Interviewer: This site mixes greasy helix surfaces with charged side chains, so a binder must cover one without stranding the other. The target is a putative P27-family phage terminase small subunit from Peptostreptococcus: MARKKEKDFKYYRKDIVKKMGAVGTYNKSFDHIIDVYSNMLLEYNQMLEKFTLNGSEYTIEYTNKSGATNYIKSPEYLIIEKLRVDIISYSRELGLSPSGLKKIKDDTADKKVSKLAQALKDV

The starting antibody Fv, numbered sequentially along each chain, is: VH: QVQLQESGPGLVKPSQTLSLTCSFSGFSSAFQDLDIGWIRQPSGKGLEWLAYIELFIIERYNPSLKSRLTISKDTSKNQVSLKITSVTAADTAVYFCARSKDGYFDYWGQGTLVTVSS VL: DIQMTQSTSSLSASVGDRVTITCRASQRIGNNLAWYQQKPGKAVKLLIYYASKLQSGVPSRFSGSGSGTDYTLTISSLQQEDFATYFCQQFGVGRSTFGQGTKLEIK

Computed backbone of the complex, before any changes:
Amino acid sequence: MARKKEKDFKYYRKDIVKKMGAVGTYNKSFDHIIDVYSNMLLEYNQMLEKFTLNGSEYTIEYTNKSGATNYIKSPEYLIIEKLRVDIISYSRELGLSPSGLKKIKDDTADKKVSKLAQALKDV
Amino acid sequence: QVQLQESGPGLVKPSQTLSLTCSFSGFSSAFQDLDIGWIRQPSGKGLEWLAYIELFIIERYNPSLKSRLTISKDTSKNQVSLKITSVTAADTAVYFCARSKDGYFDYWGQGTLVTVSS
Amino acid sequence: DIQMTQSTSSLSASVGDRVTITCRASQRIGNNLAWYQQKPGKAVKLLIYYASKLQSGVPSRFSGSGSGTDYTLTISSLQQEDFATYFCQQFGVGRSTFGQGTKLEIK
């Protein structure tokens, strides 16, 4: 499809399921974590748009009551950084990175029931 | 070390779709190092950002071109592609792919010239 | 869109000179500015990111400064290999945009 739509939760979820299918890691037992991951991607995109529109800096100057000046991460950057870390972690769990795909395939070859699939069902 | 290499058709006729591929290697690192962008430079002109893809999924496009652009990533091949539909002579440029970090580009390919001509 | 203006399109200097290249943003961009070096037929190189941070592997004679809307790239002692075109880029507001470039010619 050549036309680009505004990206919402349904867009990200559909895209994630498609990508997991292409690498052979999709399973219905992942639906809960796929939903969480999809929402993280939505939040990340929204935060990036807000950050960009505000001309936000990744660090800001902070002077404490004693007069010492420090550079700290901006609140918006802290949120974006955390989301990025979490998204990367979830990508590995779903086999959407080279290292995550290898781990899932190795674990599946060694056992009939994936430890990952079982752990996700218990949450 | 990180290596990026653009691949393209060299010559494309007007109204056709331009397809470009960026191959990358030398990444020993996690998923976040796979954020890739495309920039072009028409002859005698400055650099123009076209698109980037981050986290395998987040696609951003230059708004003036977004209806004609599609970026996609094949993580199994360490490749990113860019398609530009309905090309004209104005799309003649050197096309670069580059690794994106927070919106800036820390490693660039050598560039590939694409000429749009009858 | 944010316009990035490099008011000097061409600049001549001698080896050993201190060279300053300027870049102005049409609105505040904070420290979300990068500097690049482009030589004909070669890959573009990142020199400076976040306005003042030196990229790994870039000689220490390169430095960046500025905030808000006005930014400079400084080469403290120009070398023959520094003959190139230098671009600034904002990456913090809206779509990413580049300056039109400053060509540094070495006499």
């Amino acid at each position: 499809m050549a036309r680009k739509k505004e990206k919402d939760f349904k867009y990200y979820r559909k895209d994630i399921v498609k990508k997991m299918g292409a690498v052979g890691t999709y399973n219905k037992s992942f639906d809960h974590i796929i939903d969480v991951y999809s929402n993280m991607l939505l939040e990340y995109n929204q935060m990036l748009e807000k950050f960009t529109l505000n001309g936000s800096e990744y660090t800001i100057e902070y002077t404490n009551k004693s007069g010492a000046t420090n550079y700290i991460k901006s609140p918006e950057y802290l949120i974006i950084e955390k989301l990025r870390v979490d998204i990367i972690s979830y990508s590995r769990e779903l086999g959407l990175s080279p290292s995550g795909l290898k781990k899932i395939k190795d674990d599946t070859a060694d056992k009939k029931v994936s430890k990952l699939a079982q752990a996700l069902k218990d949450v | 070390q990180v290596q990026l290499q653009e691949s393209g058709p060299g010559l494309v006729k007007p109204s056709q779709t331009l397809s470009l591929t960026c191959s990358f290697s030398g990444f020993s690192s996690a998923f976040q190092d796979l954020d890739i962008g495309w920039i072009r430079q028409p002859s005698g002109k400055g650099l123009e950002w076209l698109a980037y893809i981050e986290l395998f999924i987040i696609e951003r496009y230059n708004p003036s071109l977004k209806s004609r652009l599609t970026i996609s990533k094949d993580t199994s091949k360490n490749q990113v592609s860019l398609k530009i539909t309905s090309v004209t002579a104005a799309d003649t440029a050197v096309y670069f792919c580059a690794r994106s970090k927070d919106g800036y580009f820390d490693y660039w390919g050598q560039g590939t010239l694409v000429t749009v001509s009858s | 869109d944010i316009q990035m203006t490099q008011s000097t399109s061409s600049l001549s200097a001698s080896v050993g000179d201190r060279v300053t290249i300027t870049c102005r943003a049409s609105q505040r961009i904070g420290n979300n500015l990068a500097w690049y070096q482009q030589k004909p037929g070669k890959a573009v190189k990142l020199l400076i990111y976040y306005a003042s941070k030196l990229q790994s592997g870039v000689p220490s004679r390169f430095s960046g400064s500025g905030s808000g809307t006005d930014y400079t790239l400084t080469i403290s002692s120009l070398q023959q290999e520094d003959f190139a075109t230098y671009f600034c880029q904002q990456f913090g507001v809206g779509r990413s945009t580049f300056g039109q470039g400053t060509k540094l010619e070495i006499k």

Designer: All structures and outcomes here are computed predictions, untested by experiment.

Interviewer: Describe the binding consequence of VH I57L + VL Y50M.

Designer: A steep predicted decline. In the parent sequence, VH Ile57 nestles against target Tyr12, Asp15 and Leu41, while VL Tyr50 meets target Tyr58. The mutant has no reliable placement, and neither swap can be singled out.

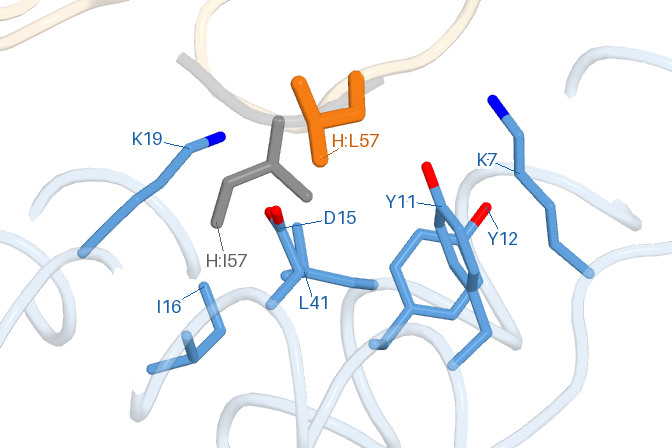
VH I57L near target Tyr12, Asp15 and Leu41, with the old side chain gray, the new one orange and target residues blue. In every panel, a dashed line is a polar contact in that particular model; the discussion ignores those that don't recur across predictions.

Interviewer: Before I order VH I57T + VL Y50L, does it hurt binding?

Designer: Yes, predicted binding suffers badly, again without a dependable model of the complex. Threonine brings a hydroxyl to a largely hydrophobic patch, and leucine removes an aromatic partner for target Tyr58. Either could be costly.

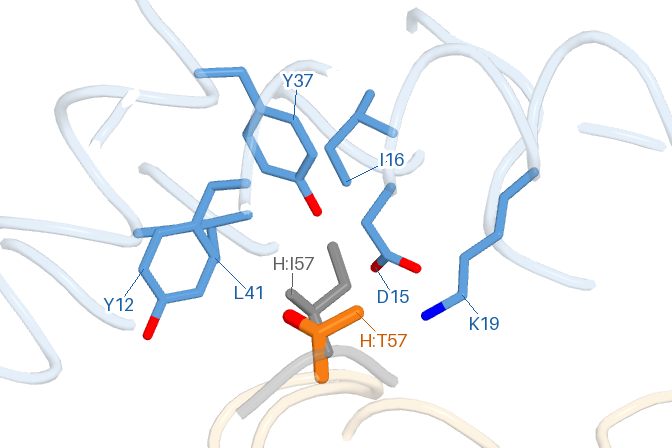
VH I57T near target Tyr12, Asp15 and Leu41.

Interviewer: With VH F56G, would the binder hold on more firmly?

Designer: Yes, more firmly in the model, and this becomes the parent sequence. The phenylalanine rests against target Ser97; glycine instead makes a backbone hydrogen bond to target Lys19, and VH Lys66 reaches target Lys4. Glycine's flexibility may let the loop settle better.

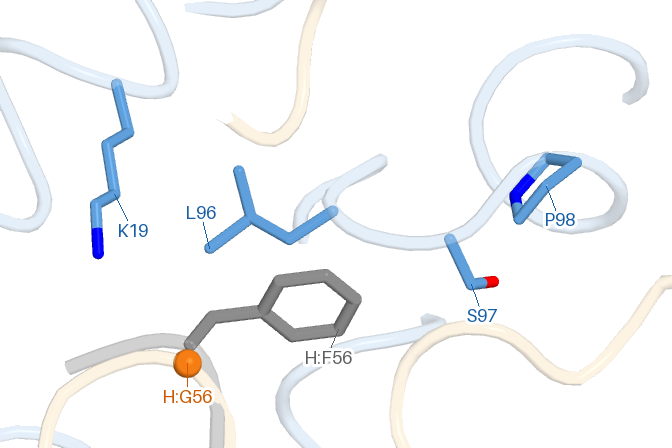
VH F56G near target Lys19 and Ser97.

Interviewer: Is binding better after VH D35S + R60L, or not?

Designer: Not better; it is predicted to be about unchanged, so the parent sequence stays. VH Ser35 loses the salt bridge to target Arg84, while VH Leu60 keeps contact with target Leu48 and adds Glu49. New interactions elsewhere, including a salt bridge from VH Lys66 to target Glu49, may compensate.

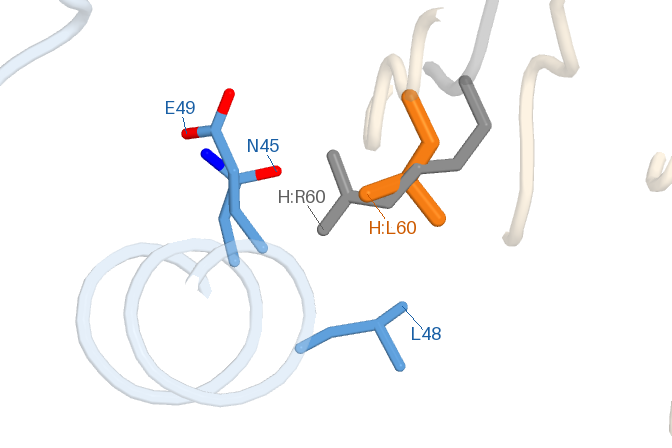
VH R60L near target Asn45, Leu48 and Glu49.

Interviewer: Does VH G56F + VL R95P make this a weaker binder?

Designer: Yes, far weaker by prediction. The restored phenylalanine only grazes target Lys19, Tyr37 and Leu96, without glycine's hydrogen bond, and VH Glu54 loses its salt bridge to target Arg84. VL position 95 makes no lasting contact either way, though proline could reshape its loop.

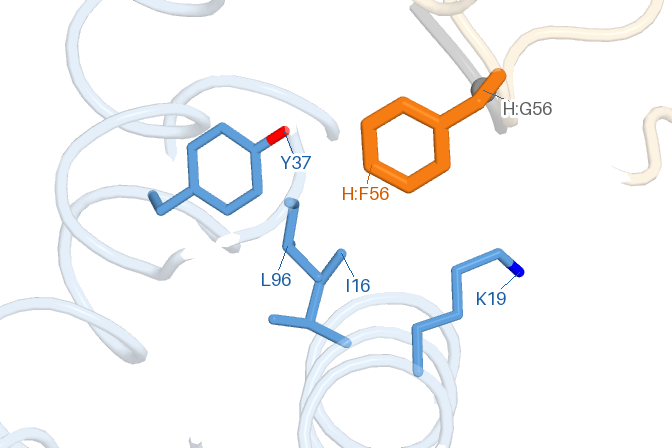
VH G56F near target Lys19, Tyr37 and Leu96.

Interviewer: State whether VH R60D is favourable or unfavourable for binding.

Designer: Strongly unfavourable in the model. VH Arg60 lies against target Leu48, and the mutant cannot be placed with confidence. Aspartate offers less hydrocarbon than arginine or leucine, and nearby target Glu49 may repel it.

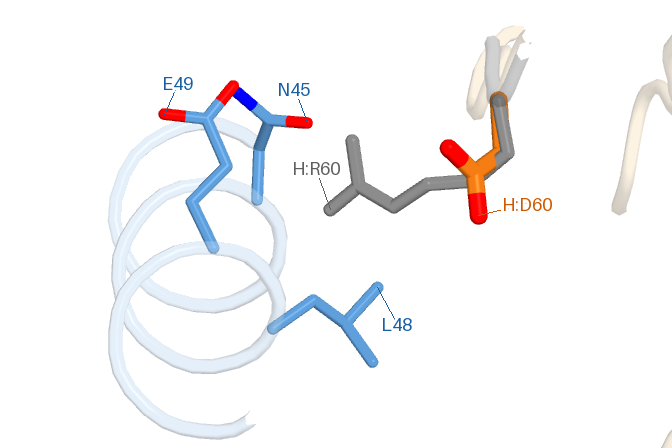
VH R60D, laid onto the earlier design's pose, near target Asn45, Leu48 and Glu49.

Interviewer: Briefly, what is the binding consequence of VH F31W + I57V?

Designer: A predicted decline. VH Trp31 extends a contact with target Pro98 to Leu96 and Ser97. VH Val57 keeps target Leu41 and adds Lys19, but gives up Tyr11, Tyr12 and Asp15. That lost packing may outweigh the gains, although the swaps are not separated.

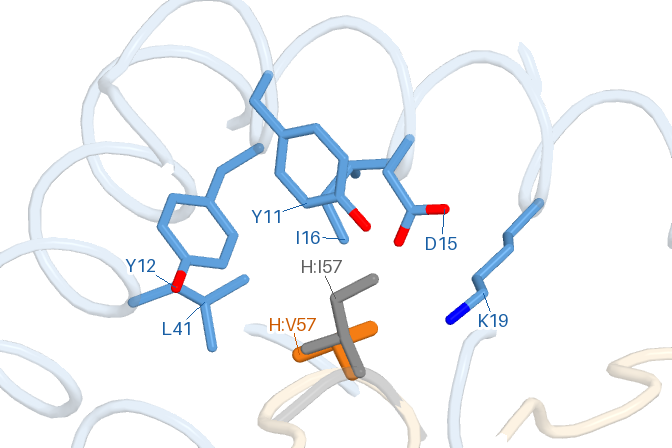
VH I57V near target Tyr11, Tyr12, Asp15, Lys19 and Leu41.

Interviewer: Before VH D35W + I58T goes on the order sheet, does it hurt binding?

Designer: Yes, binding is expected to suffer greatly. The swaps remove the charge VH Asp35 offers target Arg84, and shrink the VH Ile58 side chain that sits against target Tyr12, Tyr44 and Asn45. No trustworthy arrangement emerges to show which matters more.

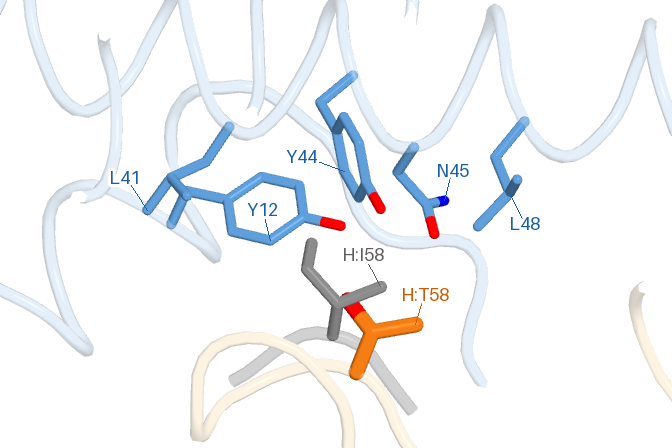
VH I58T near target Tyr12, Tyr44 and Asn45.

Interviewer: Would VH L34I + E54F give a firmer hold?

Designer: Yes, a firmer predicted hold, and both swaps join the parent sequence. VH Glu54 hydrogen-bonds to target Tyr44 and pairs with Arg84; phenylalanine trades those for hydrophobic contact with Leu48. The binder shifts, bringing VH Asp102 and VL Tyr50 against target Tyr58, while VH Ile57 loses some packing. VH position 34 has no persistent contact before or after, but could contribute indirectly.

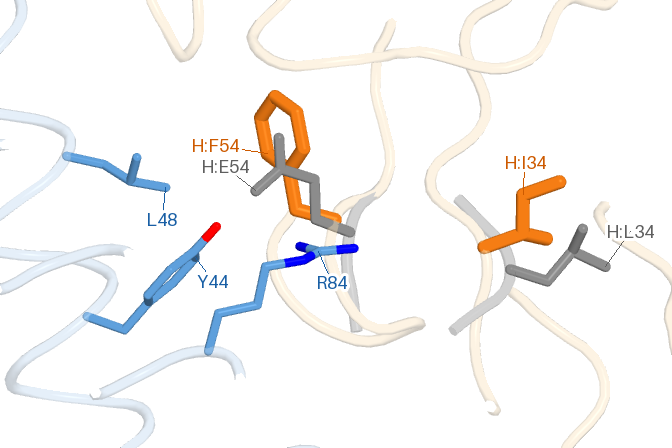
VH L34I + E54F with target Tyr44, Leu48 and Arg84.

Interviewer: Is binding better after VH A30P + F31D, or not?

Designer: Better, yes, as modelled, so this is now the parent sequence. Where VH Phe31 has no stable contact, aspartate forms a salt bridge with target Arg92 and hydrogen bonds with Ser97 and Ser99. A carboxylate seems well suited to that polar corner. VH Pro30 just brushes target Pro98 but may stiffen the loop, so the credit belongs to the pair.

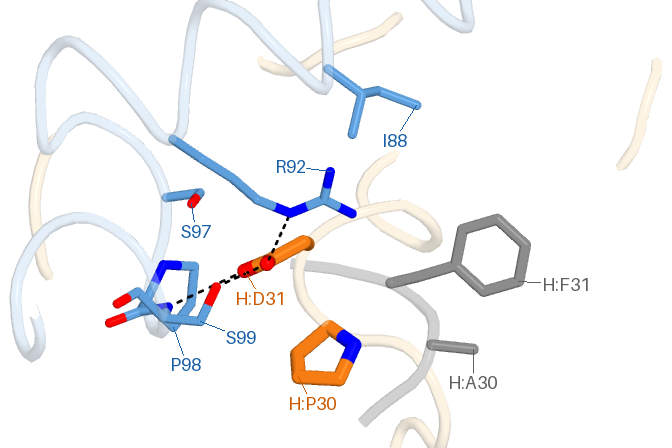
VH A30P + F31D, with the old binder laid onto the new pose, near target Arg92, Ser97, Pro98 and Ser99.

Interviewer: Does VH P30L + D35E weaken binding?

Designer: Yes, the prediction is weaker. VH Leu30 loses proline's light touch on the target. VH Glu35 still pairs with target Arg84, but the binder shifts, separating VH Gln32 from target Arg84 and VH Leu55 from target Tyr44. The longer acid or a looser loop could be responsible.

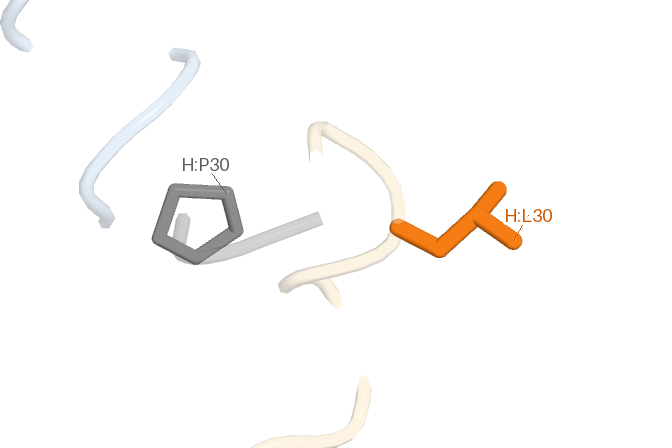
VH P30L, with the old binder laid onto the new pose and no target residue close enough to draw.

Interviewer: Is VH L55V + R60G favourable or unfavourable?

Designer: Very unfavourable for predicted binding. VH Leu55 touches target Tyr44, Arg84, Ile87 and Ile88; the shorter valine reaches only Arg84 and Ile87. Glycine forfeits VH Arg60's hydrogen bonds to target Asn45 and its contact with Leu48. Both losses plausibly contribute.

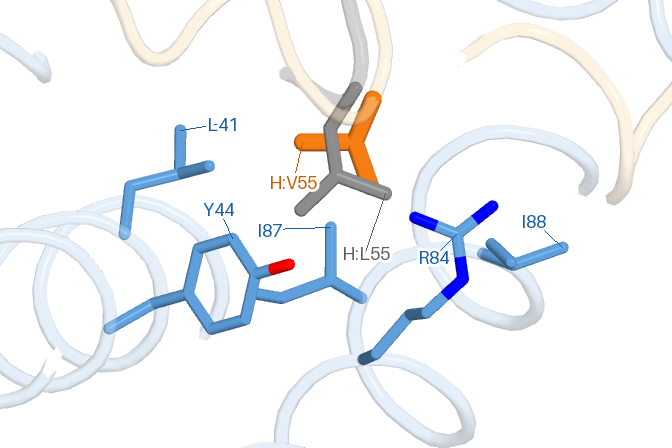
VH L55V near target Tyr44, Arg84, Ile87 and Ile88.

Interviewer: Sum up the binding consequence of VH L55W + VL I29Y.

Designer: A large computed decline. VH Trp55 keeps target Ile88, reaches Ser97 and hydrogen-bonds to Ser91, but leaves Tyr44, Arg84 and Ile87. It may be too bulky for leucine's niche. VL position 29 only skims target Glu57 in either form, though its effect cannot be excluded.

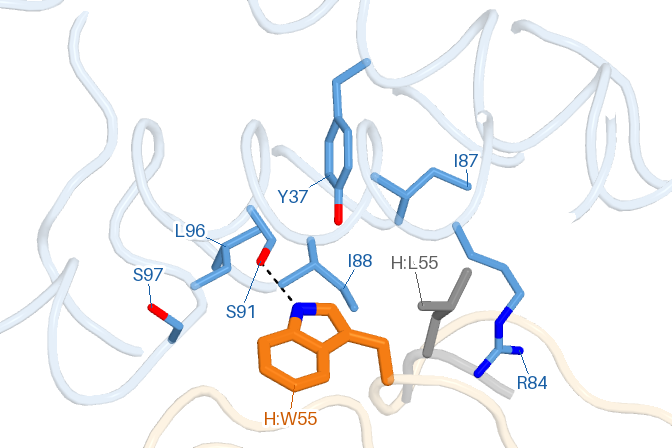
VH L55W near target Arg84, Ile87, Ile88, Ser91 and Ser97.

Interviewer: Before I order VH D35N, does it hurt binding?

Designer: Yes, predicted binding drops sharply. Asparagine is similar in size but neutral, and the salt bridge to target Arg84 disappears, along with VH Gln32's backbone hydrogen bond to that residue. Charge probably matters in this parent sequence, although the earlier mutant with serine here suggests other surroundings can absorb its loss.

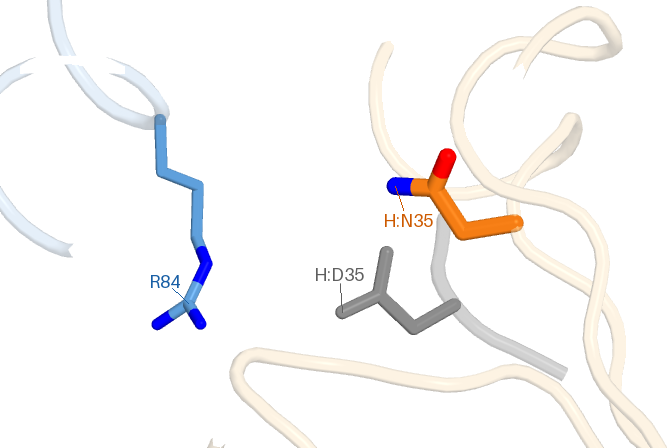
VH D35N beside target Arg84.

Interviewer: With VH L55V + D102W, would the binder hold more firmly?

Designer: No, less firmly in the model. VH Trp102 keeps the hydrogen bonds to target Tyr58 and Tyr77, and adds packing against both, plus Ile80, Glu81 and Arg84. However, VH Val55 loses target Ile88, and several VH contacts with target Lys4 vanish. The added surface apparently does not repay those losses.

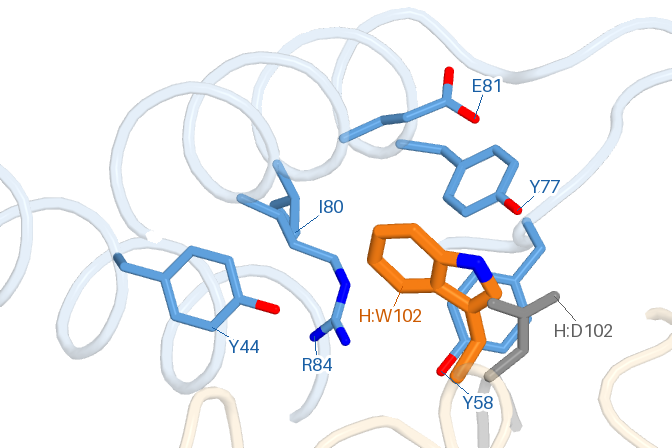
VH D102W near target Tyr58, Tyr77, Ile80, Glu81 and Arg84.

Interviewer: Which design ranks best overall?

Designer: The one carrying VH A30P + F31D + L34I + E54F + F56G. It ranks far above the start, with a confidently predicted interface: VH: QVQLQESGPGLVKPSQTLSLTCSFSGFSSPDQDIDIGWIRQPSGKGLEWLAYIFLGIIERYNPSLKSRLTISKDTSKNQVSLKITSVTAADTAVYFCARSKDGYFDYWGQGTLVTVSS VL: DIQMTQSTSSLSASVGDRVTITCRASQRIGNNLAWYQQKPGKAVKLLIYYASKLQSGVPSRFSGSGSGTDYTLTISSLQQEDFATYFCQQFGVGRSTFGQGTKLEIK

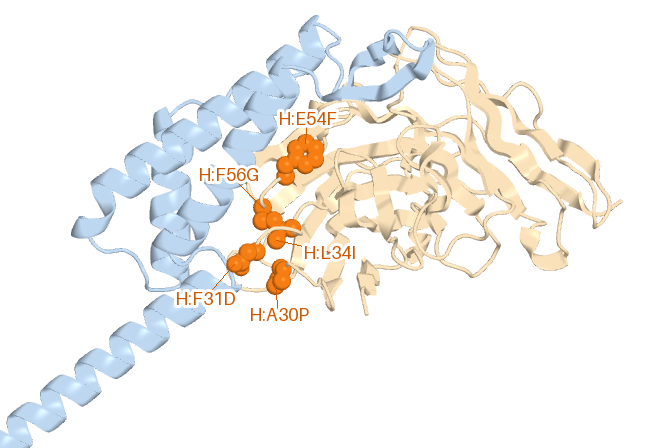
The whole final complex, with the target pale blue, the binder pale orange and side chains that differ from the start as orange spheres.

Interviewer: What does this target want from a binder?

Designer: The predictions favour a hydrophobic VH CDR-H2 loop: Phe54 against target Leu48, Leu55 among target Tyr44, Ile87 and Ile88, and Ile57 and Ile58 over target Tyr12 and Leu41. Glycine is preferred to phenylalanine at VH position 56, the only gain isolated to one swap.

Around that core, they favour acids facing arginines: VH Asp31 for target Arg92, and VH Asp35 for target Arg84. VH position 60 appears to need enough hydrocarbon to cover target Leu48, while VL Phe91 and Val93 lie against target Tyr58.

They argue against an acid at VH position 60 or asparagine at VH position 35. Resizing VH Leu55 or replacing VH Ile57 or Ile58 also looks risky, though that evidence comes only from paired swaps.